# Fitting a minibinder to a bacterial VOC domain

A surface that mixes hydrocarbon, charge and exposed backbone asks a binder to cover the nonpolar groups without stranding the polar ones. The site on this bacterial VOC domain-containing protein is such a surface, assembled from helix, strands and loops. The binding described here is predicted by a computer model, and neither structures nor outcomes have been measured.

Target sequence: MKDAPLHLRFHHMGLAVRSDETAAEFLTWMGYVCGPLVYDLEQDVRLRMCEKTGAPSVEIVTFGKGDGPLSQMLKRFDQLIYHTCYEVDDRDRALVSLENSGFRVTLASPPRPAILFGGRLVSFHLVPGFGLIELLSAQ

Starting binder, 91 residues: MATFVFVFKSRDAAEEFLAALEERYGDDPDVEIDADLSEPDESGNWPIVVDMSEDNFAALIEYLAEENGLDDAEEVWKYYGGWVIYAQNPR

Modelled complex:
């Protein structure tokens, strides 16, 4: 029987930028295929998934309609990779396994459907010393 | 030290959160709070920007759970109707 951490599969890096166009052009030059810009109403951001076989996927995250969290963040930074995402078979079991392994994990964003992932649930957690992680439910 | 952007769907919830934040950290020189709740953003949300340590973020969530008689962090976020984005400043 496998430990829950063995079910955490890297999914993508989240890259926050002021303009998706330059980031997408660079990733395309690097051989990525960049998808369309999609608006996430819940977070008030626009998202663009970029994929390349054999390379880590990159989720480009840019401004939504207002002064939401991304616009406030990007007043302080030109751009940043601000989260890594992991697919999990069972979110609750993965969190219990992290806690049992001695990692302090604090919920930053409760589970909600993600438009880019067909309504699969995502949640965000802070791991001190590492950063913000996203857990994407397999179903 | 990191930058946290807290976002709320309700002005009243944002004001309650800000008041608790200022009560807990208002005199702490290592915590900087930047909020203007006079108008919502274009999506109808209210942001509060805080520079604080990751340990202070974890402690804040625990404090809010205790002060509101809530069981855990998920209940805190449900109570306030909010979420947070986080970015780490270079040190």
């Amino acid at each position: 029987m496998k430990d829950a951490p063995l079910h955490l599969r890297f999914h993508h890096m989240g890259l926050a930028v002021r303009s998706d166009e330059t980031a997408a052009e660079f990733l395309t030059w690097m051989g990525y295929v960049c998808g369309p810009l999609v608006y996430d109403l819940e977070q008030d951001v626009r998202l663009r998934m970029c994929e390349k076989t054999g390379a880590p996927s990159v989720e480009i995250v840019t401004f939504g309609k207002g002064d939401g969290p991304l616009s406030q963040m990007l007043k302080r930074f030109d751009q940043l990779i601000y989260h890594t995402c992991y697919e999990v078979d069972d979110r609750d079991r993965a969190l219990v396994s992290l806690e049992n392994s001695g990692f302090r994990v604090t919920l930053a964003s409760p589970p909600r459907p993600a438009i880019l992932f067909g309504g699969r649930l995502v949640s965000f957690h802070l791991v001190p010393g590492f950063g913000l992680i996203e857990l994407l439910s397999a179903q | 030290m990191a930058t946290f952007v807290f976002v709320f769907k309700s002005r009243d919830a944002a004001e309650e959160f800000l008041a608790a934040l200022e009560e807990r950290y208002g005199d702490d020189p290592d915590v900087e709070i930047d909020a203007d709740l006079s108008e919502p953003d274009e999506s109808g949300n209210w942001p509060i920007v805080v520079d604080m340590s990751e340990d202070n973020f974890a402690a804040l969530i625990e404090y809010l759970a205790e002060e509101n008689g809530l069981d855990d962090a998920e209940e805190v976020w449900k109570y306030y109707g909010g979420w947070v984005i986080y970015a780490q400043n270079p040190r």

Each variant makes one or more swaps in the reference, the best binder so far, and is compared with it.

## Variant 1

Glu42→Gly makes the modelled interaction stronger, and the variant becomes the reference. In this binder loop, glutamate lay against target Lys65 and Gly66, whereas glycine makes a backbone-to-backbone hydrogen bond with target Asp67. Binder Ser43 also bonds to that backbone, and binder Asp41 no longer sits close to the like charge of target Asp44. Glycine's flexibility may help the loop settle in this setting.

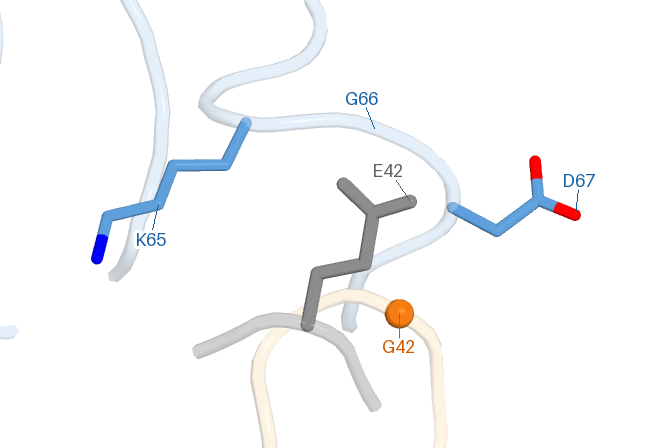
Glu42→Gly beside target Lys65, Gly66 and Asp67, with the old side chain gray, the new one orange and target residues blue. Each close-up shows one of several predicted models, with close polar atoms joined by dashes; some don't hold up in repeat predictions, and the text doesn't count them.

## Variant 2

With Ser43→Gln + Gln88→Leu + Pro90→Phe, the binder ranks far worse, so the reference stands. Glutamine spreads over target Asp44, Asp67 and Gly68 but lacks serine's hydrogen bond to Asp44. Leu88 only grazes the target, and Phe90 loses proline's contact with target Phe77. The damage cannot be assigned to any one swap.

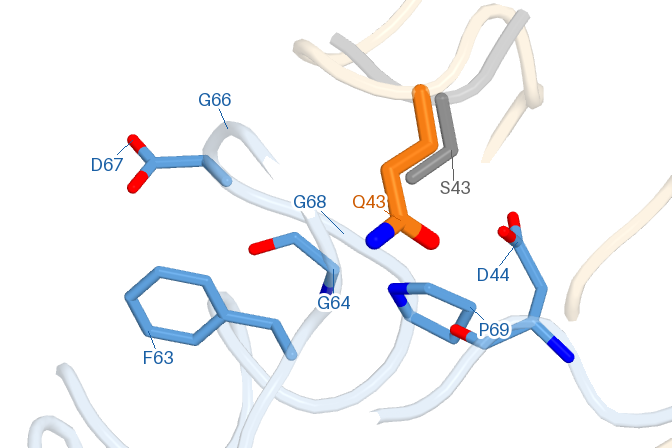
Ser43→Gln with target Asp44, Phe63, Gly64 and Gly66 through Pro69.

## Variant 3

Pro47→Leu + Ala59→Gly + Gln88→Pro is predicted to bind better, and all three swaps are kept. On the binder's third strand, proline reached only target Gln72; leucine also covers Gly68 and Pro69. Gly59 and Pro88 make only glancing contacts, while binder Pro90 gains one with target Arg76. Broader nonpolar coverage by leucine is a plausible contributor, though it is not tested alone.

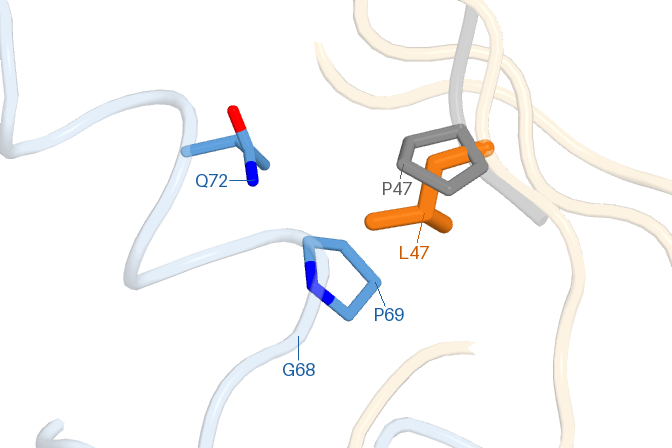
Pro47→Leu with target Gly68, Pro69 and Gln72.

## Variant 4

Val5→Thr + Asp51→Ser leaves the ranking about level and is not adopted. Threonine, on the first strand, retains valine's contact with target Pro69 but not with Gln72. Serine gives up the salt bridge to target Arg76. That ion pair appears dispensable, perhaps because water competes well for both charges.

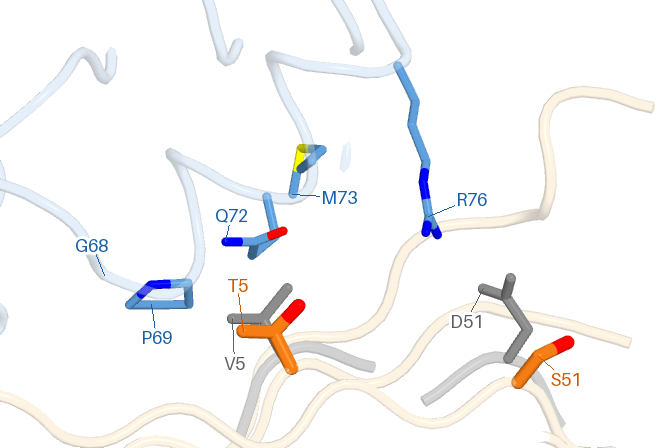
Val5→Thr + Asp51→Ser with target Gly68, Pro69, Gln72, Met73 and Arg76.

## Variant 5

Asn89→Gln makes no appreciable difference to predicted binding, and the reference stays. Asparagine in this binder loop skims target Phe77, and the longer amide skims Arg76 as well. Neither engages firmly, which fits a peripheral position.

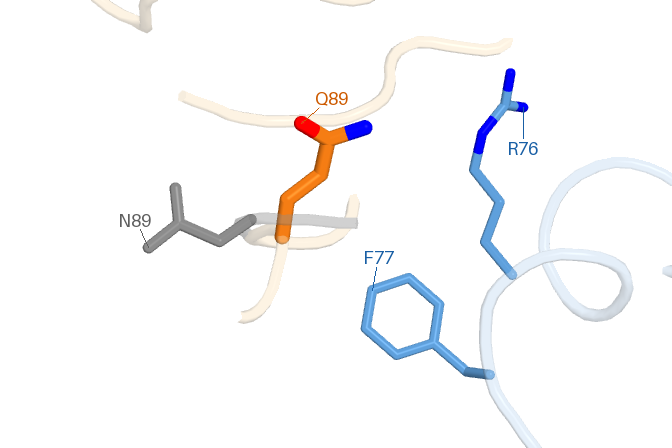
Asn89→Gln near target Arg76 and Phe77.

## Variant 6

The model finds Asp41→Ser + Glu54→Asp + Val84→Ala more likely to bind, making it the new reference. Serine sits more lightly than aspartate against target Asp67 and Gly68. Asp54, in the second helix, still meets target Leu126 and Pro128 but loses the hydrogen bond to the Gly129 backbone. Ala84 keeps the backbone pairing with target Ala108, without valine's packing there or its backbone bond to Ser109.

These lost contacts do not explain a gain. Removing a negative charge beside target Asp67 may help, but the swaps are not separated.

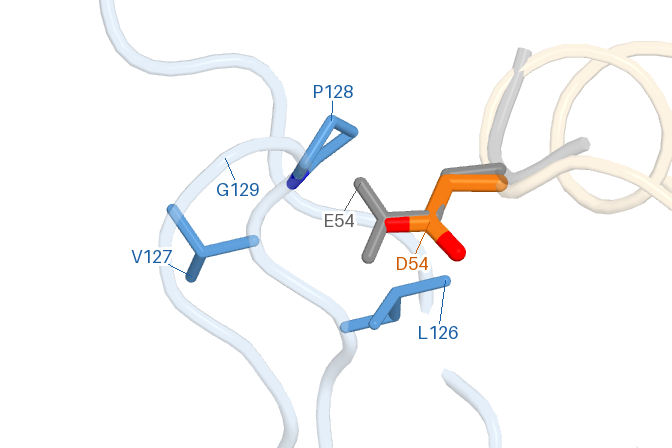
Glu54→Asp with target Leu126, Val127, Pro128 and Gly129.

## Variant 7

Phe57→Leu + Ala87→Trp + Pro90→Trp ranks about the same and is set aside. Leucine meets the same target residues as phenylalanine: Thr106, Ala108 and Leu126. Trp87 adds target Gln72 and Leu80 to alanine's Met73 and Phe77, while Trp90 loses proline's hold on Phe77. Binder Ile61 and Ile85 also shed contacts, so gains and losses may cancel.

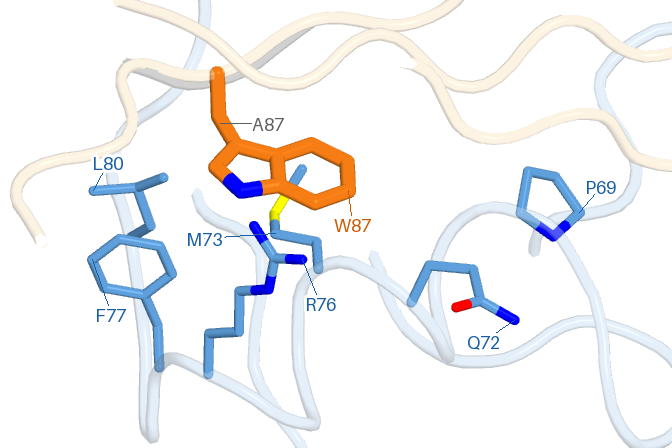
Ala87→Trp among target Pro69, Gln72, Met73, Arg76, Phe77 and Leu80.

## Variant 8

After Glu62→Phe, the modelled interaction is essentially unchanged, so glutamate stays. Neither side chain makes a steady target contact in this comparison. The starting binder's Glu62, in the second helix, forms a salt bridge with target Arg104, but that pairing seems to be intermittent.

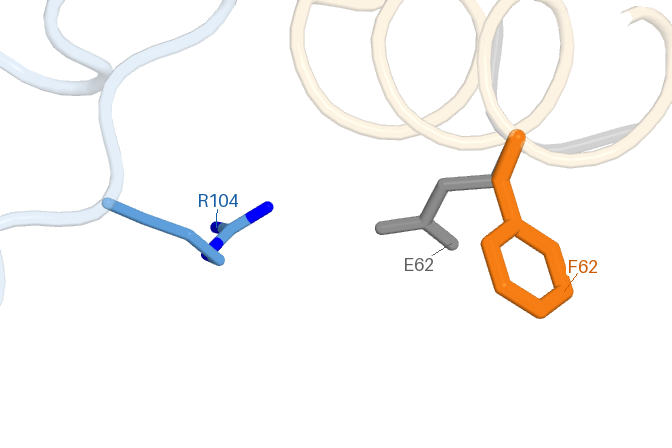
Glu62→Phe with target Arg104.

## Variant 9

Arg24→Tyr + Ser43→Ala ranks better and takes over as the reference. Position 24, in the first helix, has no steady target contact with either residue. Alanine rests against target Asp44, replacing serine's hydrogen bonds to that residue and to the Lys65 backbone. The contacts offer no clear reason for the improvement, although the hydroxyl is evidently not required.

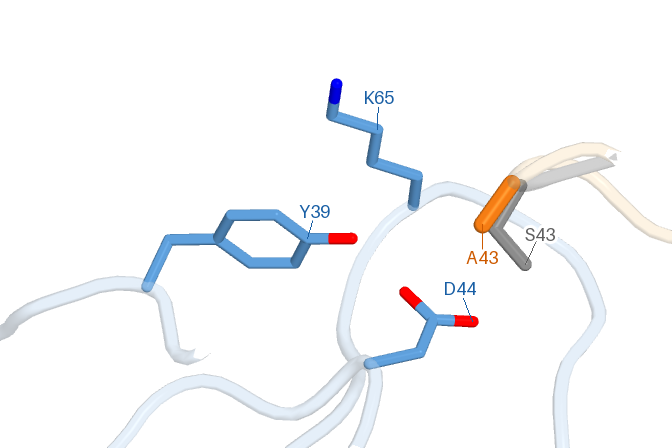
Ser43→Ala with target Tyr39, Asp44 and Lys65.

## Variant 10

Ser41→His + Trp77→Phe is predicted to bind far worse and is dropped. Histidine gains a hydrogen bond to target Asp67, which serine only brushed. In the binder's third helix, phenylalanine still lies against target Leu107, Ala108 and Pro110, but it has no ring NH to preserve tryptophan's hydrogen bond to the Leu107 backbone. The salt bridge from binder Glu62 to target Arg104, present in this reference, also disappears. Either swap could be responsible.

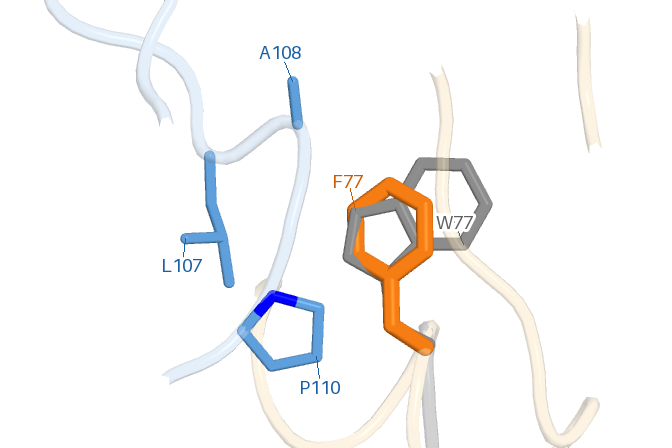
Trp77→Phe with target Leu107, Ala108 and Pro110.

## Variant 11

Gly42→Glu + Ser53→Thr has little effect on the ranking, and the reference is retained. Glutamate returns to target Lys65 at the expense of the backbone bond with Asp67. Loop position 53 has no steady target contact before or after. Glycine's earlier advantage may therefore depend on its neighbours, which have since changed, or be masked by the second swap.

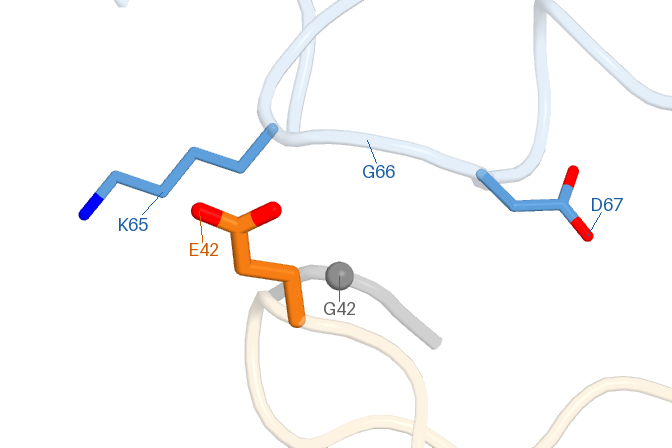
Gly42→Glu with target Lys65, Gly66 and Asp67.

## Variant 12

Under Ser41→Trp + Pro88→Leu, the modelled interaction gets much weaker, and neither swap is kept. Tryptophan presses against target Asp67 and Gln72, while leucine, like proline, scarcely reaches target Phe77. The contacts do not account for the drop. Both a ring at 41 and leucine at 88 have now appeared in two poor variants, always alongside other swaps.

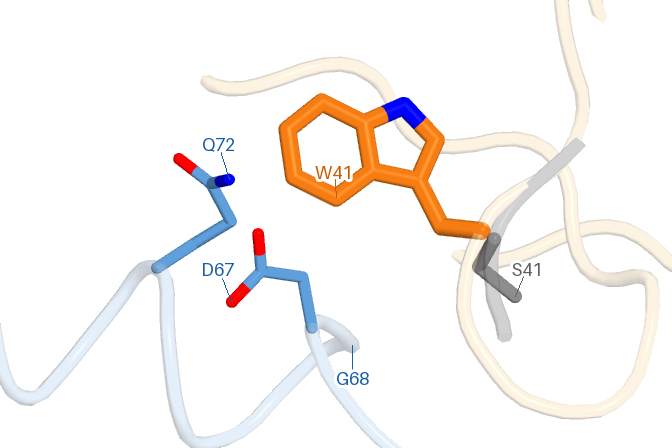
Ser41→Trp with target Asp67, Gly68 and Gln72.

## Variant 13

Trp77→Tyr + Gly82→Val + Tyr86→Met is far less likely to bind, by the model, and is discarded. Tyr77 maintains a hydrogen bond to the target Leu107 backbone but loses contact with Ala108. Val82 lacks glycine's light touch on target Pro110. On the fourth strand, Tyr86 covered target Leu126, Gly131 and Leu132, whereas methionine only grazes Leu132. Poorer packing at both aromatic positions is a reasonable suspect.

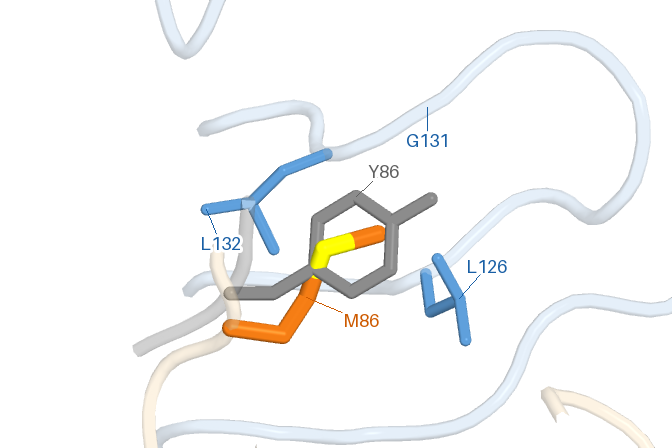
Tyr86→Met with target Leu126, Gly131 and Leu132.

## Variant 14

Asp51→Asn + Tyr86→Phe + Pro90→Ile ranks about even with the reference, which remains in place. Phenylalanine preserves all of tyrosine's packing partners, suggesting that the ring matters more than the hydroxyl. Isoleucine takes over proline's contact with target Phe77. Neutral Asn51 gives up the salt bridge to target Arg76, again without an evident net cost.

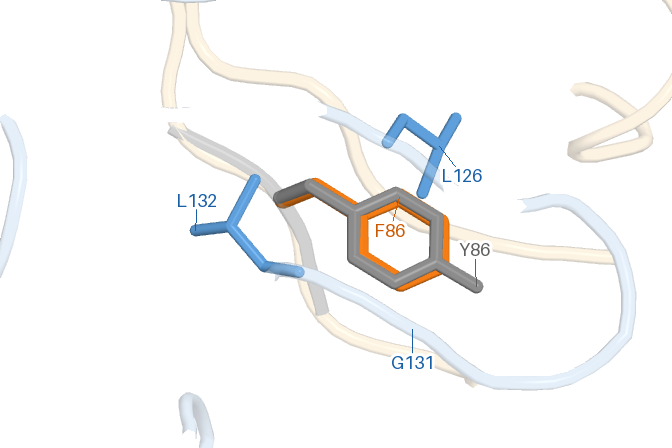
Tyr86→Phe with target Leu126, Gly131 and Leu132.

## Variant 15

Trp77→Leu is predicted to bind much worse, so tryptophan stays. Leucine reaches target Leu107, Ala108 and Pro110 but cannot hydrogen-bond to the Leu107 backbone. Binder Ile61, Glu62 and Ala73 also lose their contacts with target Thr106, Arg104 and Leu107, respectively.

This single swap isolates the importance of the position. Since the tyrosine variant fared badly even with the hydrogen bond, the indole's breadth and shape probably count along with its NH.

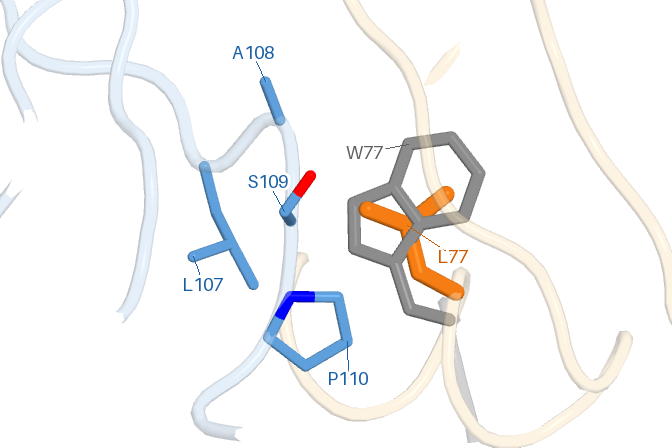
Trp77→Leu with target Leu107, Ala108, Ser109 and Pro110.

## Variant 16

Phe4→Arg + Gly42→Ala + Ala58→Asn ranks far worse and is not carried forward. Arginine largely abandons phenylalanine's packing on target Leu126. Ala42 trades the backbone bond with target Asp67 for contact with Lys65, and Asn58 gains a hydrogen bond to target Thr106. Because glutamate at 42 was tolerated in variant 11, placing a charge beside nonpolar Leu126 seems a likelier cause, though it is unproven.

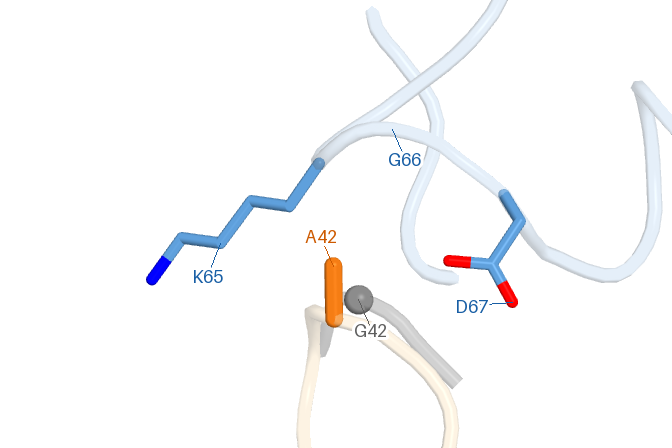
Gly42→Ala with target Lys65, Gly66 and Asp67.

## What this target wants

The best design is variant 9, which ranks far better than the start and has a confidently predicted interface. It carries Arg24→Tyr + Asp41→Ser + Glu42→Gly + Ser43→Ala + Pro47→Leu + Glu54→Asp + Ala59→Gly + Val84→Ala + Gln88→Pro.

Final sequence: MATFVFVFKSRDAAEEFLAALEEYYGDDPDVEIDADLSEPSGAGNWLIVVDMSDDNFAGLIEYLAEENGLDDAEEVWKYYGGWAIYAPNPR

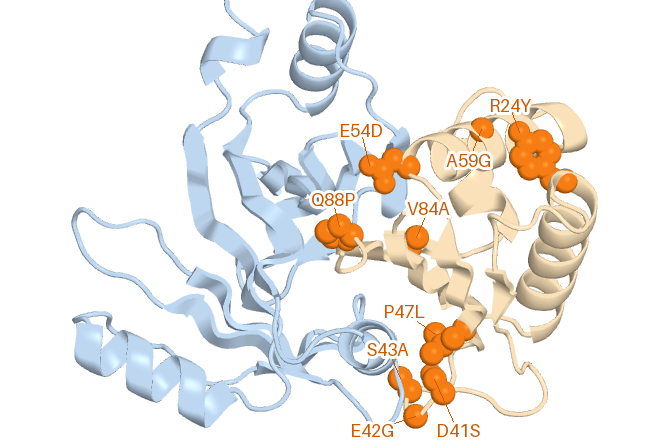
The final complex, with the target pale blue, the binder pale orange and side chains that differ from the start as orange spheres.

The predictions favor tryptophan at binder position 77, where it covers target Leu107, Ala108 and Pro110 and donates a hydrogen bond to the backbone. Around target Leu126 they favor nonpolar groups: an aromatic ring at 86, phenylalanine at 4, and phenylalanine or possibly leucine at 57. The binder's fourth strand pairs with target Ala108 through the backbone of position 84, where alanine suffices. Binder Val5, Val7, Ile85 and Ala87 cover the target surface from Pro69 to Phe77, with Leu47 alongside at Gly68.

Facing target Asp44 and Asp67, the predictions lean toward small, uncharged residues at 41 to 43, although glycine's benefit at 42 may depend on context. The salt bridges from binder positions 51 and 62 appear optional. Replacing Trp77 is the clearest thing to avoid. On evidence from combined swaps only, the predictions also caution against rings at 41, glutamine at 43, leucine at 88, methionine at 86 and arginine at 4.